Client: Which surface of the target does this binder cover?

Consultant: A lysine-rich face of the ribonuclease P protein component from Oscillospiraceae, spanning a helix, several strands and nearby loops.

Client: The target sequence is: MKRTISLKKNELFLQVYKKGKRSYHKNFTLHYLPNGLDYNRLGIKTGKKLAGAVGRNRIRRLVKESYRLLEPEFKCGFDLIFASKEGSLNADSLAETMAAVRHLMKCARLLHAPAKTSVAPVDGHSSAATEGAKETDVSI

The starting minibinder, 65 residues long, is: EENEEEGDSEETNRQIFAIMLEQLKELGPQYARLFRRWLRDNPGASFDSESYKLMDKLEEADLAQ

Consultant: All structures and binding effects here are computed and would need confirming by experiment.

Client: Trial 1 is E6->Y + M20->L + D56->E. Binder E6 rests against target K8, M20 against target Y17, and D56 grazes target K85.

Consultant: The modelled interface improves, making this the incumbent, the design that later swaps build on. Y6 adds target F13 to the K8 contact, L20 keeps Y17, and E56 has no steady partner. Aromatic packing may help, though no swap is isolated.

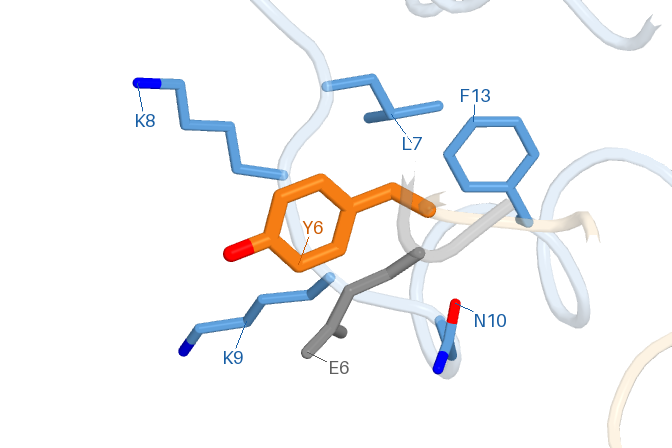
E6->Y near target K8 and F13, with the old side chain gray, the new orange and the target blue. Here and below, any dashes link polar atoms that lie close in one sampled model; the discussion ignores those that don't recur across predictions.

Client: Trial 2 is Y6->K + I19->N + L58->R. Y6 touches target K8 and F13; I19, in the first helix, meets target L14, Y17 and K18; L58 skims target R22 and Y24.

Consultant: It is predicted to bind far worse, with no reliable pose. Losing hydrophobic contacts while adding positive charge near a basic surface plausibly hurts.

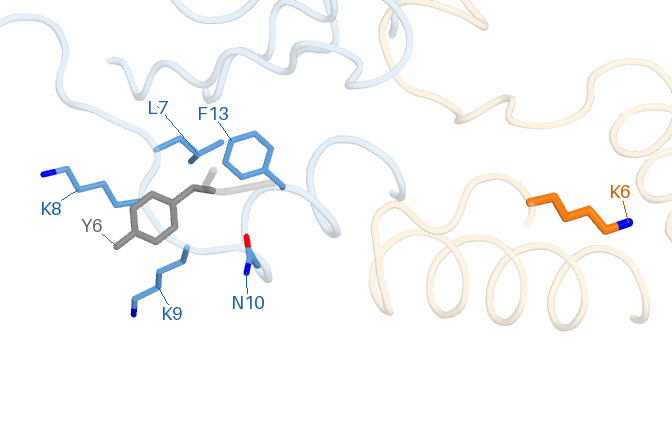
Y6->K overlaid on the incumbent's pose, near target K8 and F13.

Client: Trial 3 revisits two of those positions with E4->Q + I19->Q + L58->S. E4, in the opening loop, just brushes target R60.

Consultant: The modelled interface deteriorates sharply, and placement is again uncertain. Both trials make position 19 polar, suggesting it needs a hydrophobic side chain, although both also replace L58.

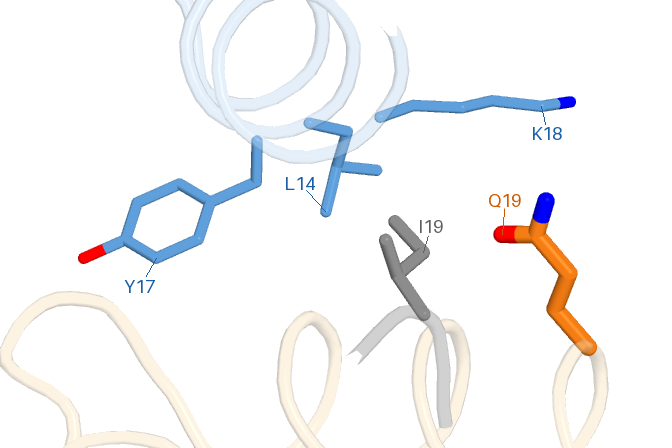
I19->Q overlaid on the incumbent's pose, beside target L14, Y17 and K18.

Client: Trial 4 is G7->F + S9->N + E59->W. G7's backbone hydrogen-bonds to target N10 and K45, and S9 grazes N10. E59 lies against target Y24 and forms a salt bridge with target K85.

Consultant: This is predicted to bind much worse, without a dependable pose. Phenylalanine may not fit the glycine's loop conformation, and tryptophan cannot form the salt bridge.

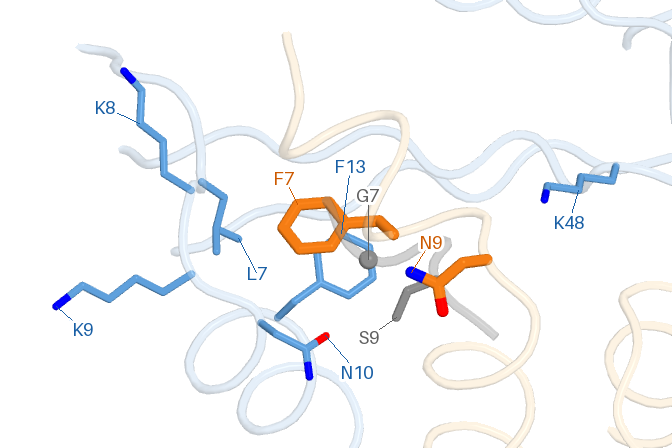
G7->F + S9->N near target N10, F13 and K48.

Client: What about trial 5, N13->H + L20->Y + L63->I? N13 hydrogen-bonds to target K45, L20 touches target Y17, and L63 skims target Y24.

Consultant: The modelled interface deteriorates greatly. Y20 reaches target H31 as well as Y17, while I63 has no steady contact. Target K45 loses both that hydrogen bond and its salt bridge with binder D8, probably outweighing the extra packing.

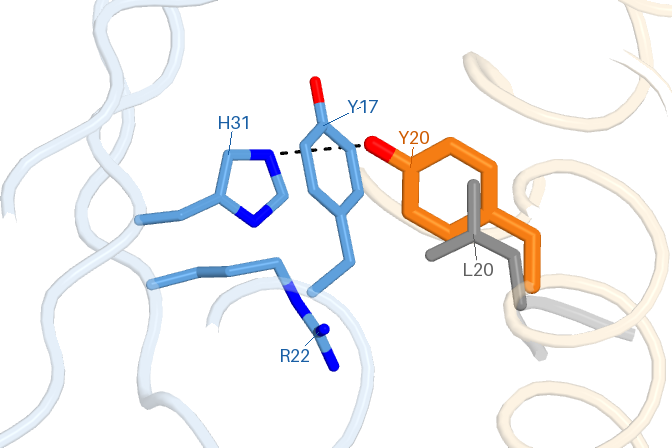
L20->Y beside target Y17, R22 and H31.

Client: Trial 6 is G7->A + S9->D + E59->H, again changing the loop beside target N10 and K45, and the partner of target Y24 and K85.

Consultant: It is predicted to bind far worse, and the pose shifts. A7 touches K45 without the backbone bonds, binder D8 and N13 lose their bonds to that lysine, and H59 keeps only Y24. Even a methyl may disturb this loop, but both glycine swaps come with losing E59.

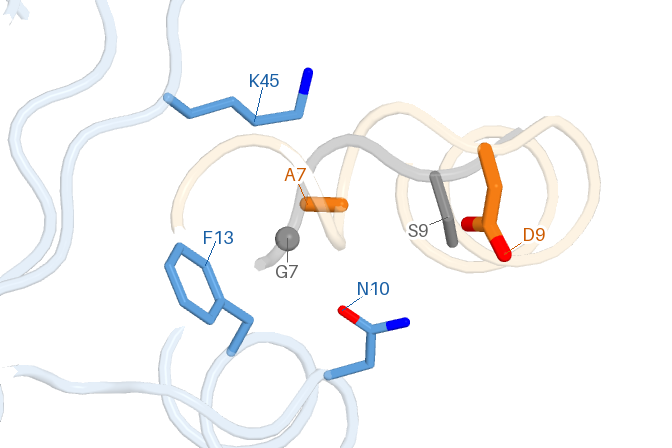
G7->A + S9->D near target N10, F13 and K45.

Client: Trial 7 is D8->E + Y52->F + E59->H. D8 pairs with target K45, Y52 in the third helix touches target L50, and E59 meets target Y24 and K85.

Consultant: The modelled interface deteriorates. Yet E8 keeps its salt bridge and adds hydrogen bonds to target T46, while F52 adds packing with target S84 and K85. H59 loses the K85 salt bridge, a plausible cost.

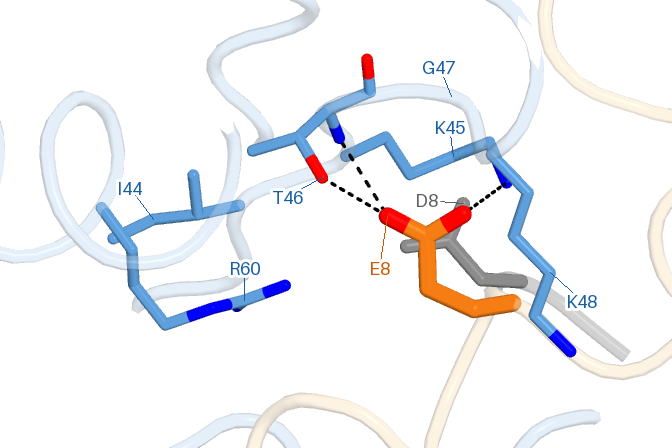
D8->E beside target K45 and T46.

Client: Trial 8 is Y6->I + D48->N + D62->A. Y6 contacts target K8 and F13, D48 bonds to the backbone of target K48 and K49, and D62 pairs with target R22 and hydrogen-bonds to target Y24.

Consultant: This variant is predicted to bind worse. In a shifted pose, I6 spreads across target K8, K9, N10 and F13, but N48 and A62 hold nothing steadily, and G7 loses its backbone bonds. Broader packing apparently cannot replace those polar links.

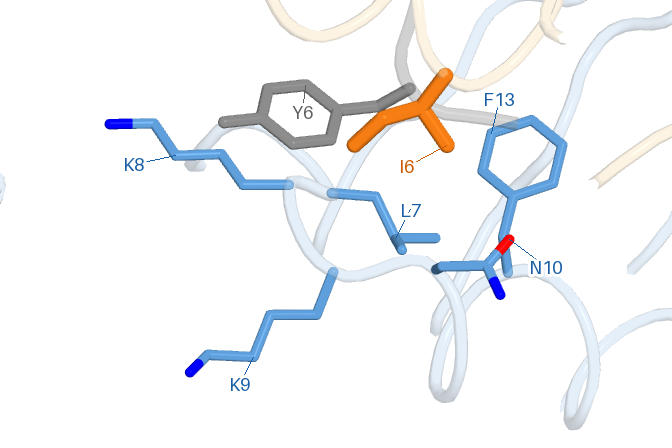
Y6->I near target K8, K9, N10 and F13.

Client: How does trial 9, T12->D + M55->Y + L58->W, fare? T12 sits against target N10 and L14, M55 against target R22 and H31, and L58 grazes target R22 and Y24.

Consultant: The modelled interface deteriorates severely, leaving no trustworthy pose. Two large rings may crowd the target's strands, and aspartate may suit L14 poorly.

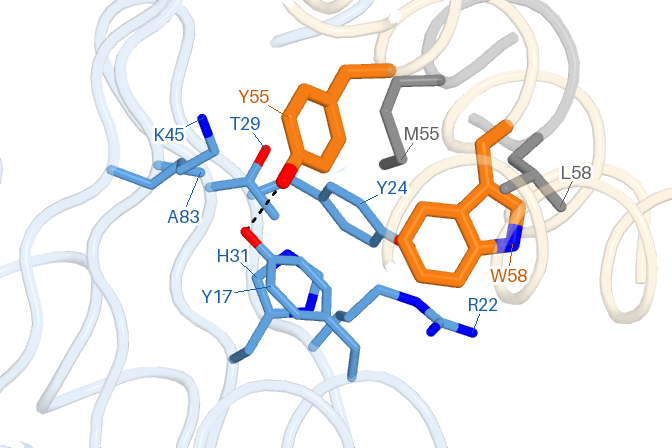
M55->Y + L58->W near target R22, Y24 and H31.

Client: Trial 10 is L20->F + M55->A + L63->D. L20 meets target Y17, M55 target R22 and H31, and L63 scarcely reaches target Y24.

Consultant: It is predicted to bind much worse and cannot be placed confidently. Crowding at position 20 or a cavity at 55 could be responsible.

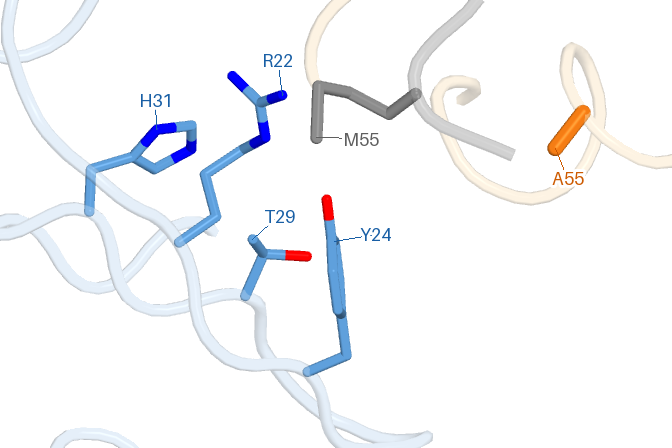
M55->A overlaid on the incumbent's pose, near target R22, Y24, T29 and H31.

Client: Trial 11 is E5->K + I16->A + I19->F. E5 brushes target K48, I16 contacts target Y17 and K45, and I19 covers target L14, Y17 and K18.

Consultant: The modelled interface deteriorates badly, with no clear pose. Shrinking one isoleucine and enlarging the other probably spoils the fit around Y17.

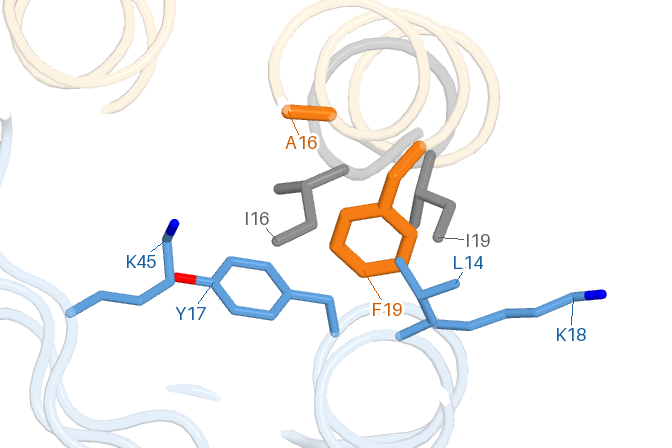
I16->A + I19->F overlaid on the incumbent's pose, beside target L14, Y17, K18 and K45.

Client: Trial 12 is L34->D + R36->K, both in the second helix and without steady target contacts.

Consultant: This is predicted to bind better and becomes the incumbent. Neither new residue engages the target. Binder L58 now settles against target R22, but the contacts do not explain how these swaps help.

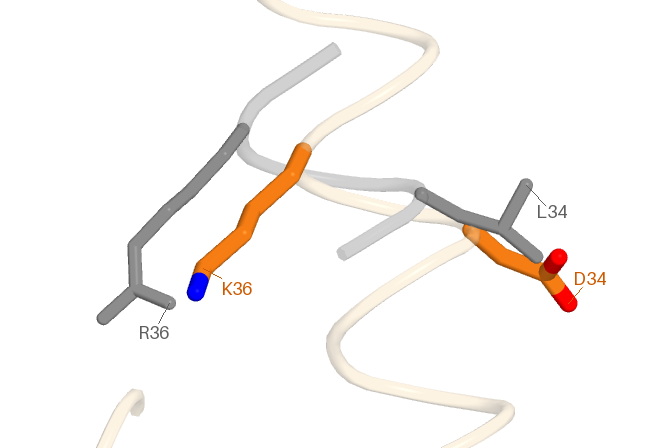
L34->D + R36->K, with no target residue close enough to draw.

Client: Trial 13 is Q23->N + M55->E. Q23 hydrogen-bonds to target R22 and the backbone of target Y17 and K18. M55 now only skims the target's strands.

Consultant: The modelled interface deteriorates steeply. N23 keeps just the Y17 bond, presumably for lack of reach. E55 bonds to target H31, but binder E56 ends up near target E86, where like charges may repel.

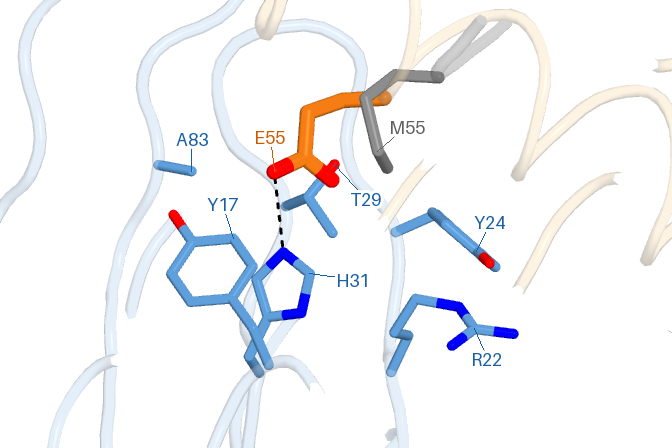
M55->E near target Y24, T29 and H31.

Client: Trial 14 is I16->M + L20->Y. Both old residues touch target Y17, and I16 also meets target K45.

Consultant: It is predicted to bind far worse. The pose shifts, M16 contacts target L14 and Y17, and Y20 has no steady partner. Every trial with a ring at position 20 fares poorly, hinting at limited room, though none isolates it.

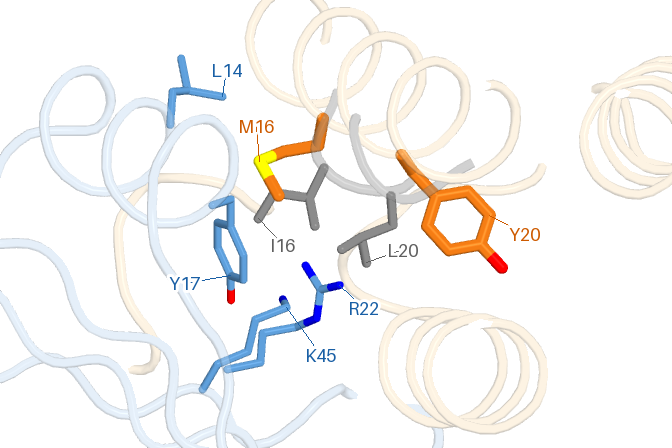
I16->M + L20->Y near target L14, Y17 and K45.

Client: Trial 15 is Q15->K + D48->I + S49->D. Q15 touches target L14, D48 lies against target K49 and bonds to its backbone, and S49 has no steady contact.

Consultant: The modelled interface improves, and all three swaps carry forward. Binder K15 keeps L14, I48 rests on target K49, and D49 forms a salt bridge with it. Lysine offers a hydrocarbon stem and a charged tip, so this pair may satisfy both.

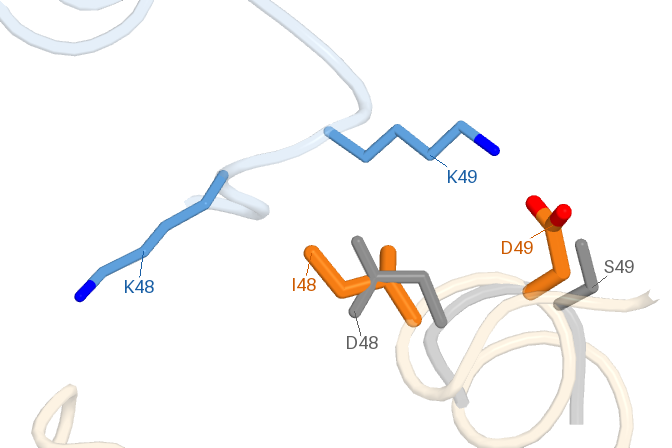
D48->I + S49->D beside target K48 and K49.

Client: Trial 16 is E5->Y + M55->V + D62->T. E5 now pairs with target R56, M55 skims the strands, and D62 holds target R22 and Y24.

Consultant: This is predicted to bind much worse. V55 contacts target Y24 and T29, but Y5 only grazes target I44 and T62 has no steady partner. The lost salt bridges are a likely cause.

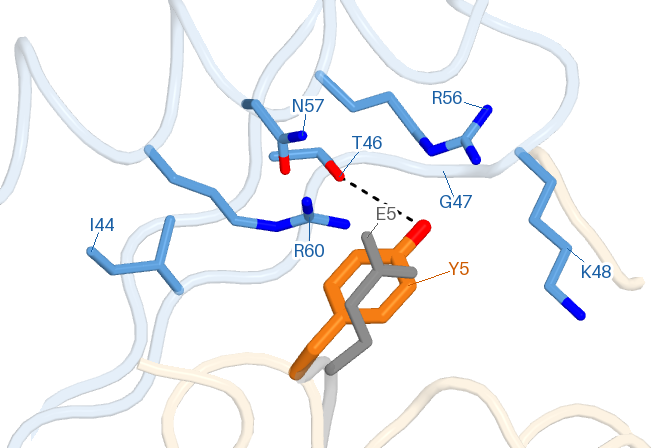
E5->Y near target I44, R56 and R60.

Client: Which design comes out best overall?

Consultant: The incumbent from trial 15, predicted to bind far better than the start, with a confidently modelled interface. It carries E6->Y + Q15->K + M20->L + L34->D + R36->K + D48->I + S49->D + D56->E.

Its sequence is: EENEEYGDSEETNRKIFAILLEQLKELGPQYARDFKRWLRDNPGASFIDESYKLMEKLEEADLAQ

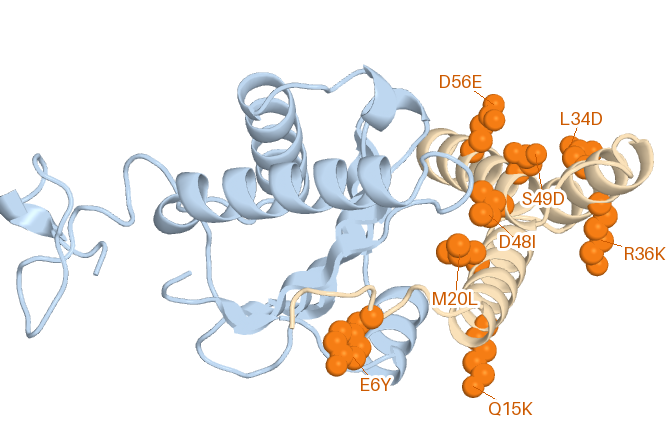
The final complex, target pale blue and binder pale orange, with side chains changed from the start as orange spheres.

Client: What does this target want from a binder?

Consultant: The predictions favor a snug hydrophobic center ringed by acids, although grouped swaps leave each position's role an inference. Aliphatic binder residues I16, I19 and L20 cover the patch around target L14 and Y17, with Q23 long enough to hydrogen-bond at its edge. Binder E5, D8, D49, E59 and D62 pair with target R56, K45, K49, K85 and R22, respectively.

They also favor an aromatic at binder position 6 beside target F13, glycine at 7 and asparagine at 13 to bond with target K45, and a hydrophobic residue at 48 next to the acid at 49. They disfavor polar residues at 19, resizing I16, rings at 20, replacing M55 despite its light contacts, and giving up the acids at 59 and 62.